The target is a redox-active protein (C_GCAxxG_C_C) from Porphyromonadaceae.

Target sequence: MVKSIDFFHAKPENWNCAQAVQKGFQQITGLTDEEIELQYRPKGGGRAEEGLCGALYAAEQIAKEKGLPSIKQEFIAKAGGCTCKCLKQELQFPCADSVNLAEELLTARLVEKLKGK

Starting binder sequence: SIFSKDEQKIVDMYIMLFIDSVEDWLEANKSRGPSKEEVLEYMARRAKKLTGMLIKEIKRKRAQ

Predicted structure:
């Protein structure tokens, strides 16, 4: 299984944290690489709504689209915050760790949904 | 203006995508201290790719 972190900063595209999450779940969402560029390039680097962490933002969009429970509260509990500024500047929580955490939490939601079928 | 209102929205989106791409590249590469030339080279490559995507999108919209 290809992990979201493998796409983060990967050449040649230099995917940001939001895009890396979308790339990791691409087979589930069905978005093309072009759509990920257009829709999620703007959502990295603290550019998502209210400065939200891009990895968390992307994972929440996938959860909403797939009818899965939000990961936000559990993300905050484990990382200590939810904004790019807080995580990077206050907590020194690396962006790579945010990508991995968002993927872990979203995957757990998917597994639970599949089990309940 | 040169572009219709709808076309201008698309153009503006691609301008912002370019800016966001440069920000992302600088963040990914700042610790290794890239030269001015390296930054400009990236900007040129990125602008070329995004302009190609923009041209394609404008042509699709005009065909509709």

All structures and effects on binding described here are computed predictions, not measurements.

## Design 1: position 20

Changing aspartate 20 to phenylalanine, in the binder's first helix, is favored by the calculation. Asp20 lies against the target's Arg41 and Arg47 and forms a salt bridge with the latter. Phe20 gives up that bridge but still meets both arginines and also reaches the target's Pro42. Covering this patch with a flat ring appears to be worth more than the charge pair. This design becomes the parent, the best so far, on which further edits are made.

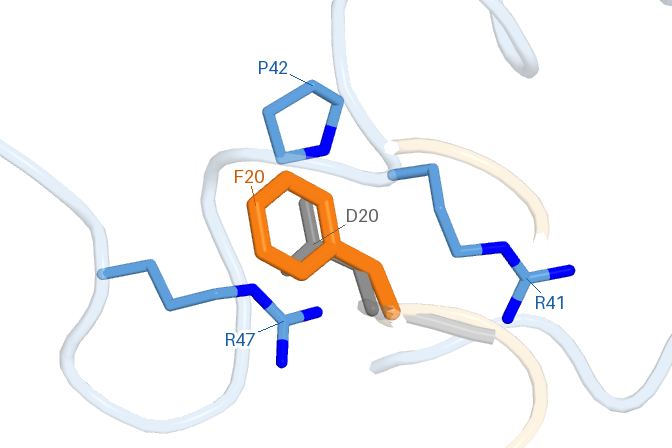
Aspartate 20 to phenylalanine, with the old side chain in gray, the new one in orange, and the target's Arg41, Pro42 and Arg47 in blue. Throughout, dashed lines are the polar contacts of just the one model drawn; a bond that most other predictions lack is treated as absent in the text.

## Design 2: position 45

In the second helix, changing arginine 45 to tyrosine raises predicted affinity. Arg45 has no consistent partner, whereas Tyr45 rests on Pro12 in a target loop. Aromatic rings stack well on proline, which may explain the gain. The binder's Tyr42 and Met53 also pick up contacts with the target's Asn14 and Leu38, respectively. The edit is carried forward.

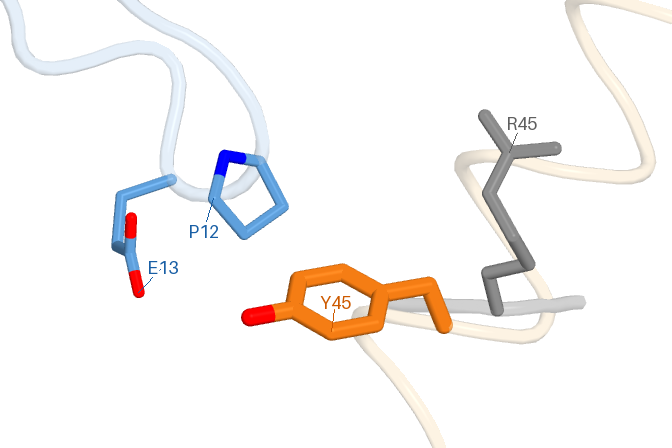
Arginine 45 to tyrosine, beside the target's Pro12 and Glu13.

## Design 3: position 53

With methionine 53 changed to histidine in the second helix, the modelled interface deteriorates. Met53 fits against Glu34 and Leu38 on a target helix, but His53 only grazes Glu34, and the binder's Tyr42 loses touch with the target's Asn14. A rigid, polar ring probably follows this surface less well than a flexible, nonpolar chain. The parent keeps Met53.

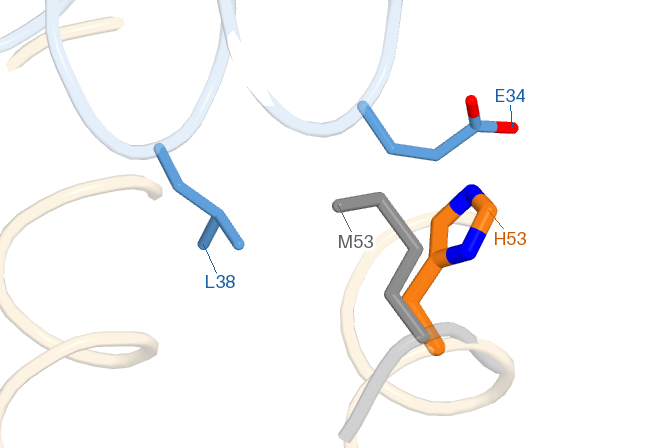
Methionine 53 to histidine, with the target's Glu34 and Leu38.

## Design 4: position 42

Changing tyrosine 42 to lysine, also in the second helix, is strongly disfavored by the calculation. Tyr42 hydrogen bonds to the backbone of the target's Glu13 and leans on the adjacent Asn14. Lys42 makes no lasting contact. The edit both removes a ring and adds a positive charge, so this design alone cannot say which is responsible. Tyr42 stays.

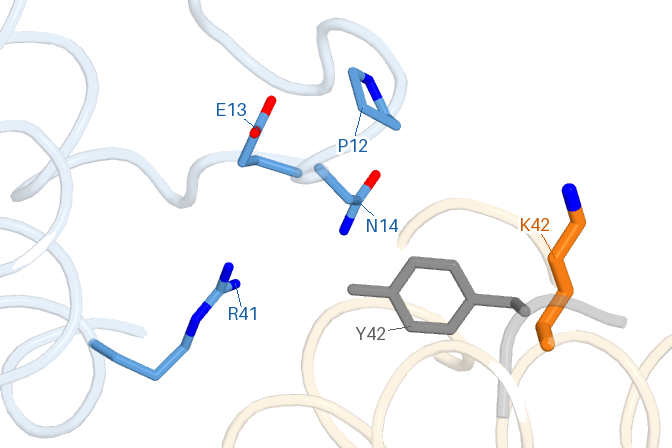
Tyrosine 42 to lysine, near the target's Pro12, Glu13, Asn14 and Arg41.

## Design 5: position 28

Changing alanine 28 to leucine in the first helix makes the design much less likely to bind, by the model. Both side chains touch the target's His9, but with leucine the binder's Asp24 loses its backbone hydrogen bond to the target's Asn14. The extra bulk may push this end of the helix away from the target loop. The edit is dropped.

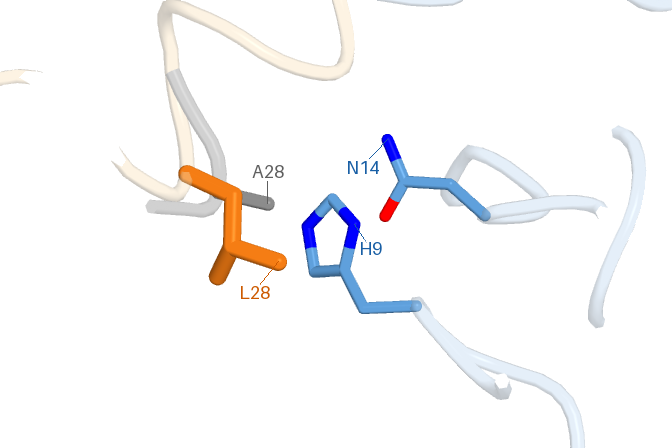
Alanine 28 to leucine, with the target's His9 and Asn14.

## Design 6: position 20

Changing phenylalanine 20 to tyrosine leaves predicted affinity about the same. Either ring covers the target's Arg41, Pro42 and Arg47, and the added hydroxyl finds no hydrogen-bond partner on the target. This suggests that the ring itself is the useful feature. The parent retains Phe20.

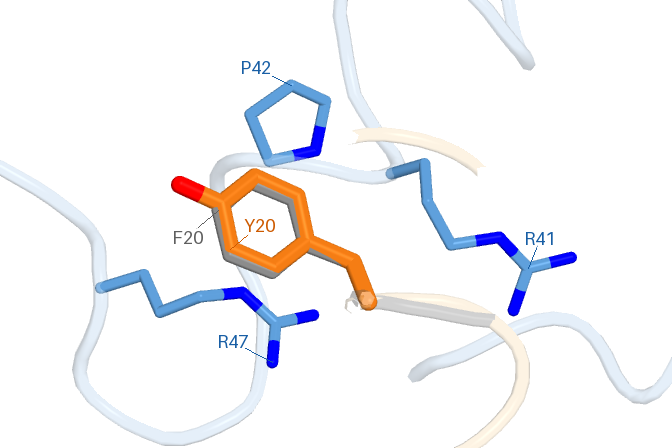
Phenylalanine 20 to tyrosine, beside the target's Arg41, Pro42 and Arg47.

## Design 7: position 24

Predicted affinity is far lower after changing aspartate 24 to leucine in the first helix. Asp24 forms salt bridges with the target's Arg41 and Arg47, touches and hydrogen bonds to its Asn16, and makes a backbone hydrogen bond to its Asn14. Leucine's side chain offers neither charge nor hydrogen bonding, which is probably why the variant cannot be placed reliably on the target. Asp24 remains.

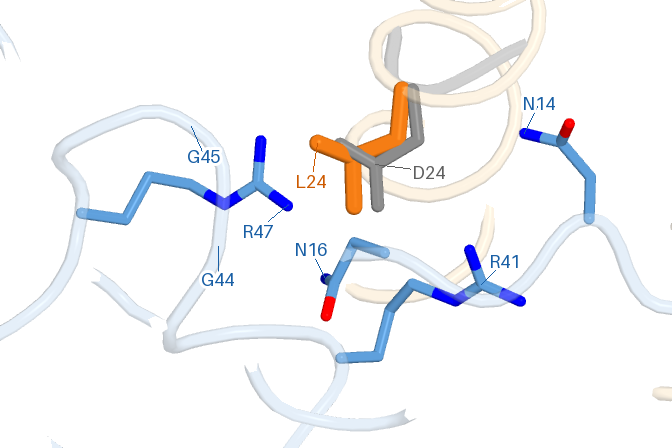
Aspartate 24 to leucine, overlaid on the parent's pose, with the target's Asn14, Asn16, Arg41 and Arg47.

## Design 8: position 24

Changing aspartate 24 to tyrosine is heavily disfavored by the calculation. Again no dependable binding arrangement emerges. Tyrosine can form hydrogen bonds, but it is large and neutral, and the target's cluster of arginines and asparagines seems to call for a compact carboxylate. The parent is unchanged.

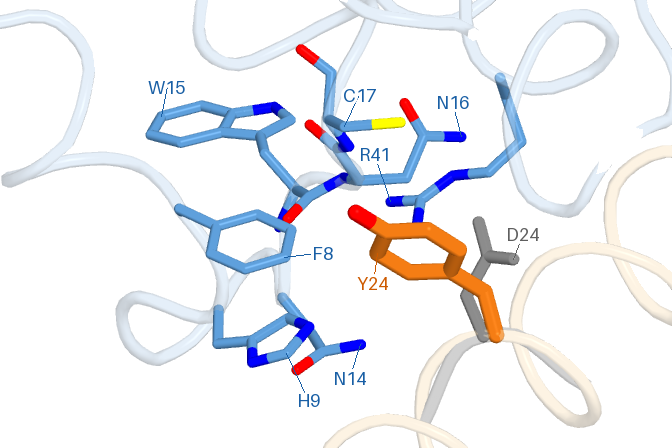
Aspartate 24 to tyrosine, overlaid on the parent's pose, with target residues including His9, Asn14, Trp15, Asn16 and Arg41.

## Design 9: position 56

Late in the second helix, changing lysine 56 to tyrosine lowers predicted affinity. Lys56 makes marginal contact with the target's Glu34, while Tyr56 has no regular partner. The binder's Tyr42 also slips off the target's Asn14. Opposite charges attract even without close contact, so the lysine may contribute more than its light touch suggests. It is retained.

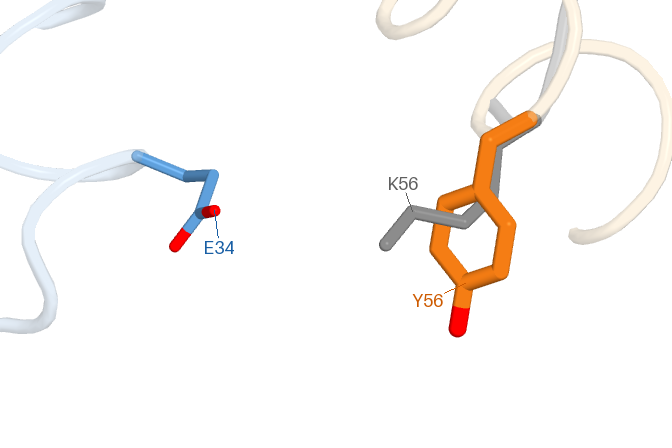
Lysine 56 to tyrosine, near the target's Glu34.

## Design 10: position 50

Changing leucine 50 to lysine in the second helix makes binding less likely, by the model. Leu50 only brushes the target's Glu37, whereas Lys50 lies against it and forms a salt bridge. The binder's Ser21 gains contact with the target's Arg41, but its Tyr42 and Met53 lose their packing against the target's Asn14 and Leu38. The new charge pair apparently fails to repay the disturbance, and Leu50 stays.

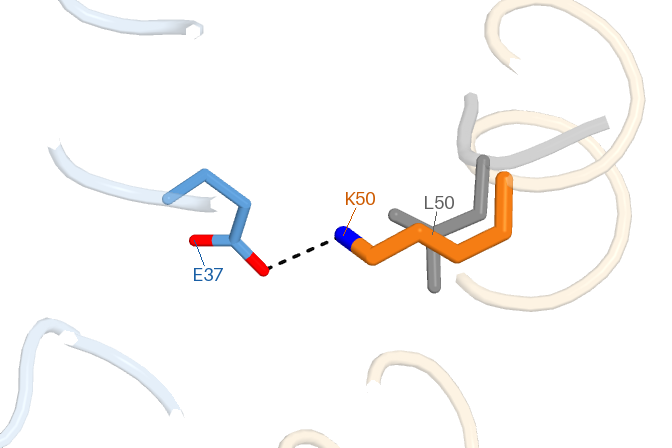
Leucine 50 to lysine, beside the target's Glu37.

## Design 11: position 21

On changing serine 21 to glutamine in the first helix, the modelled interface deteriorates sharply. Ser21 just reaches the target's Glu37 and Arg41. Gln21 presses on both and hydrogen bonds to Glu37, yet the binder's Asp24 and Tyr42 no longer sit against the target's Asn16 and Asn14. The longer side chain may act as a wedge, gaining local contacts at the expense of the overall fit. The edit is not kept.

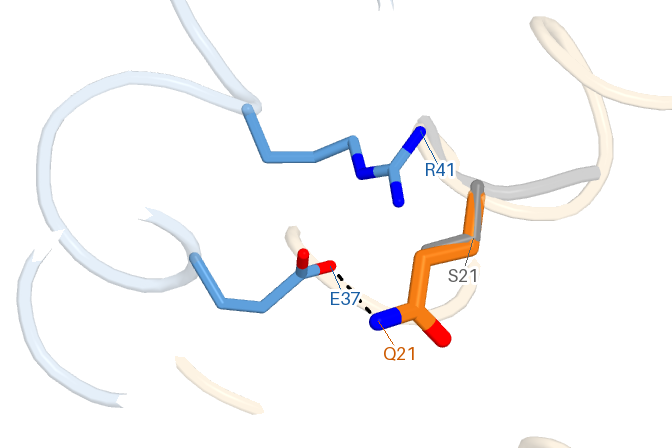
Serine 21 to glutamine, with the target's Glu37 and Arg41.

## Design 12: position 21

Changing serine 21 to threonine is roughly neutral in the calculation. Like serine, threonine only skims the target's Glu37 and Arg41. The binder's Asp24 and Tyr42 lose the same packing as with glutamine, although Tyr42 gains a hydrogen bond to the backbone of the target's Pro12. Those losses alone therefore seem insufficient to explain glutamine's penalty, and size may matter more. The parent keeps Ser21.

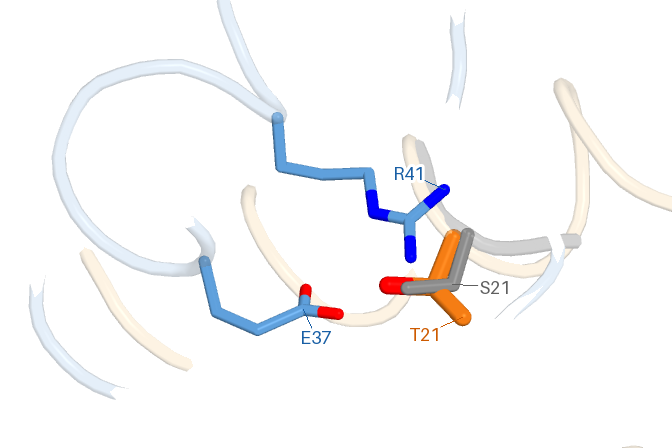
Serine 21 to threonine, with the target's Glu37 and Arg41.

## Design 13: position 42

Changing tyrosine 42 to threonine has little effect on predicted affinity. Like lysine, threonine gives up the contacts with the target's Glu13 and Asn14. Here, however, the binder's Arg46 trades its salt bridge with the target's Glu37 for hydrogen bonds to the target backbone at Pro12 and Glu13, and the binder's Ser21 settles against the target's Arg41. This rearrangement may compensate, or lysine's charge may have been the real problem. Tyr42 remains in the parent.

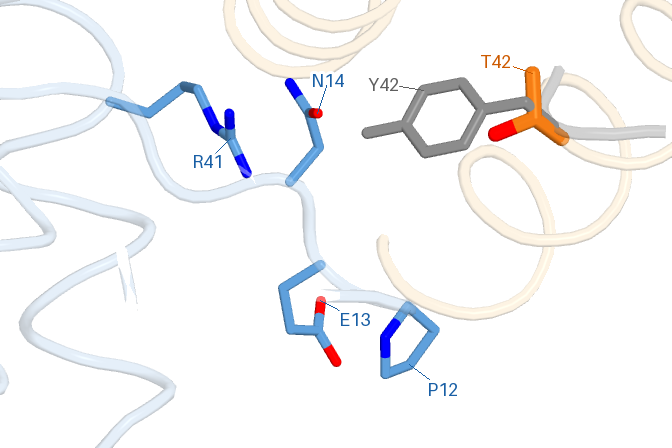
Tyrosine 42 to threonine, near the target's Pro12, Glu13, Asn14 and Arg41.

## Design 14: position 13

Changing methionine 13 to arginine in the first helix makes the design more likely to bind, by the model. Met13 scarcely reaches the target's Leu38. Arg13 lies along that residue and hydrogen bonds to its backbone, a role suited to a long chain with a polar tip. This seems to outweigh the loss of contact between the binder's Met53 and the same leucine. The design becomes the parent.

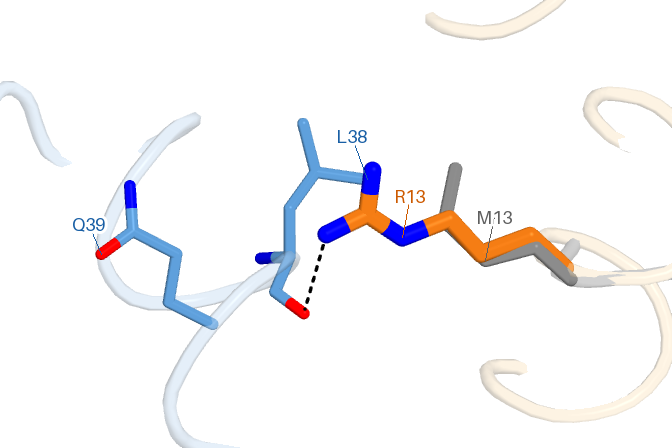
Methionine 13 to arginine, beside the target's Leu38 and Gln39.

## Design 15: position 53

Changing methionine 53 to isoleucine gives a much lower predicted affinity. Both residues meet the target's Glu34, so the local contacts do not explain the result. Farther away, the binder's Tyr42 loses its hold on the target's Glu13 and Asn14, and its Tyr45 loses a hydrogen bond to that glutamate. Branching near the backbone may shift the second helix. Met53 is kept.

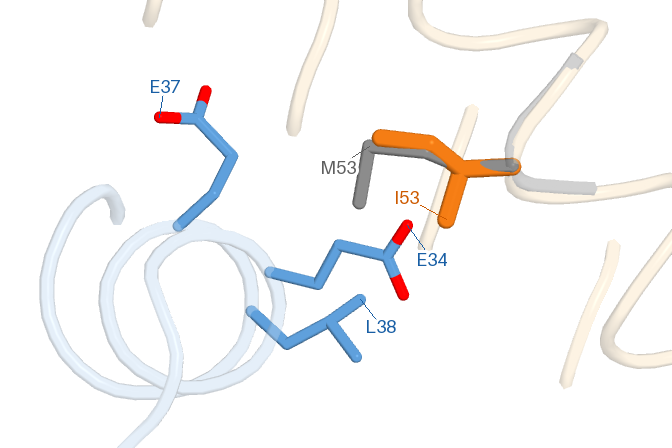
Methionine 53 to isoleucine, with the target's Glu34, Glu37 and Leu38.

## Design 16: position 28

The calculation disfavors changing alanine 28 to glutamate. Glu28 preserves alanine's contact with the target's His9 and adds a hydrogen bond to it, so the contacts offer no clear cause. Together with the leucine result, this suggests that the position prefers a small side chain. Ala28 stays.

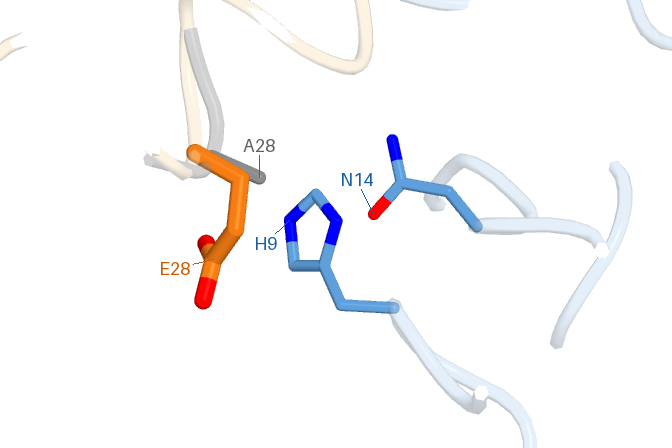
Alanine 28 to glutamate, with the target's His9 and Asn14.

## Design 17: position 46

With arginine 46 changed to methionine in the second helix, the modelled interface improves. Arg46 forms a salt bridge with the target's Glu37 but also sits close to its positively charged Arg41. Neutral Met46 only lightly touches these residues and the target's Glu13, so relief of repulsion is a plausible explanation.

Nearby, the binder's Ser21 comes against the target's Arg41, and its Tyr45 exchanges a hydrogen bond with the target's Glu13 for packing. The binder's Lys49 leaves a salt bridge with that glutamate and rests on the target's Glu37. The edit is kept.

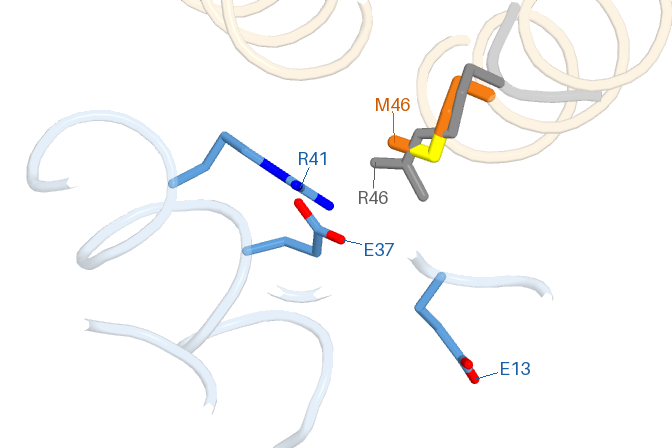
Arginine 46 to methionine, with the target's Glu13, Glu37 and Arg41.

## The final design and the target's preferences

Design 17 is the best of the series, with a predicted affinity far above that of the start and a confidently modelled interface. It carries methionine 13 to arginine, aspartate 20 to phenylalanine, arginine 45 to tyrosine and arginine 46 to methionine.

Final binder sequence: SIFSKDEQKIVDRYIMLFIFSVEDWLEANKSRGPSKEEVLEYMAYMAKKLTGMLIKEIKRKRAQ

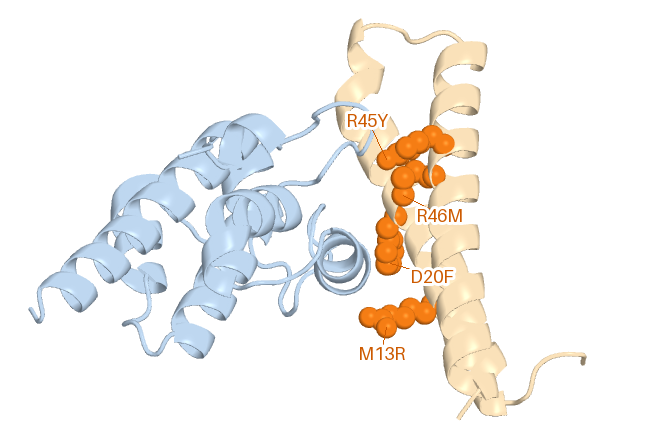
The whole final complex, with the target in pale blue, the binder in pale orange, and side chains that differ from the start as orange spheres.

On the binder's first helix, the predictions favor aspartate at 24, facing the target's Asn14, Asn16, Arg41 and Arg47. They also favor an aromatic ring at 20 across the target's Arg41, Pro42 and Arg47, and arginine at 13 to reach its Leu38 backbone. The binder's Tyr14, Leu17 and Trp25 add packing, while its Glu23 and Glu27 pair with the target's Arg47 and Lys88, though no edit tests these positions.

On the second helix, the predictions favor tyrosine at 45 against the target's Pro12, uncharged methionine at 46 near its Arg41, and leucine over lysine at 50. Flexible methionine at 53 and lysine at 56 suit the surface around the target's Glu34. Binder position 42 accepts tyrosine or threonine, but not lysine.

The calculations argue against replacing the binder's Asp24 with a larger neutral residue, and against going beyond small side chains such as serine or threonine at 21 and alanine at 28. An added hydrogen bond or salt bridge is not enough by itself: at binder positions 21, 28 and 50, each comes with lower predicted affinity.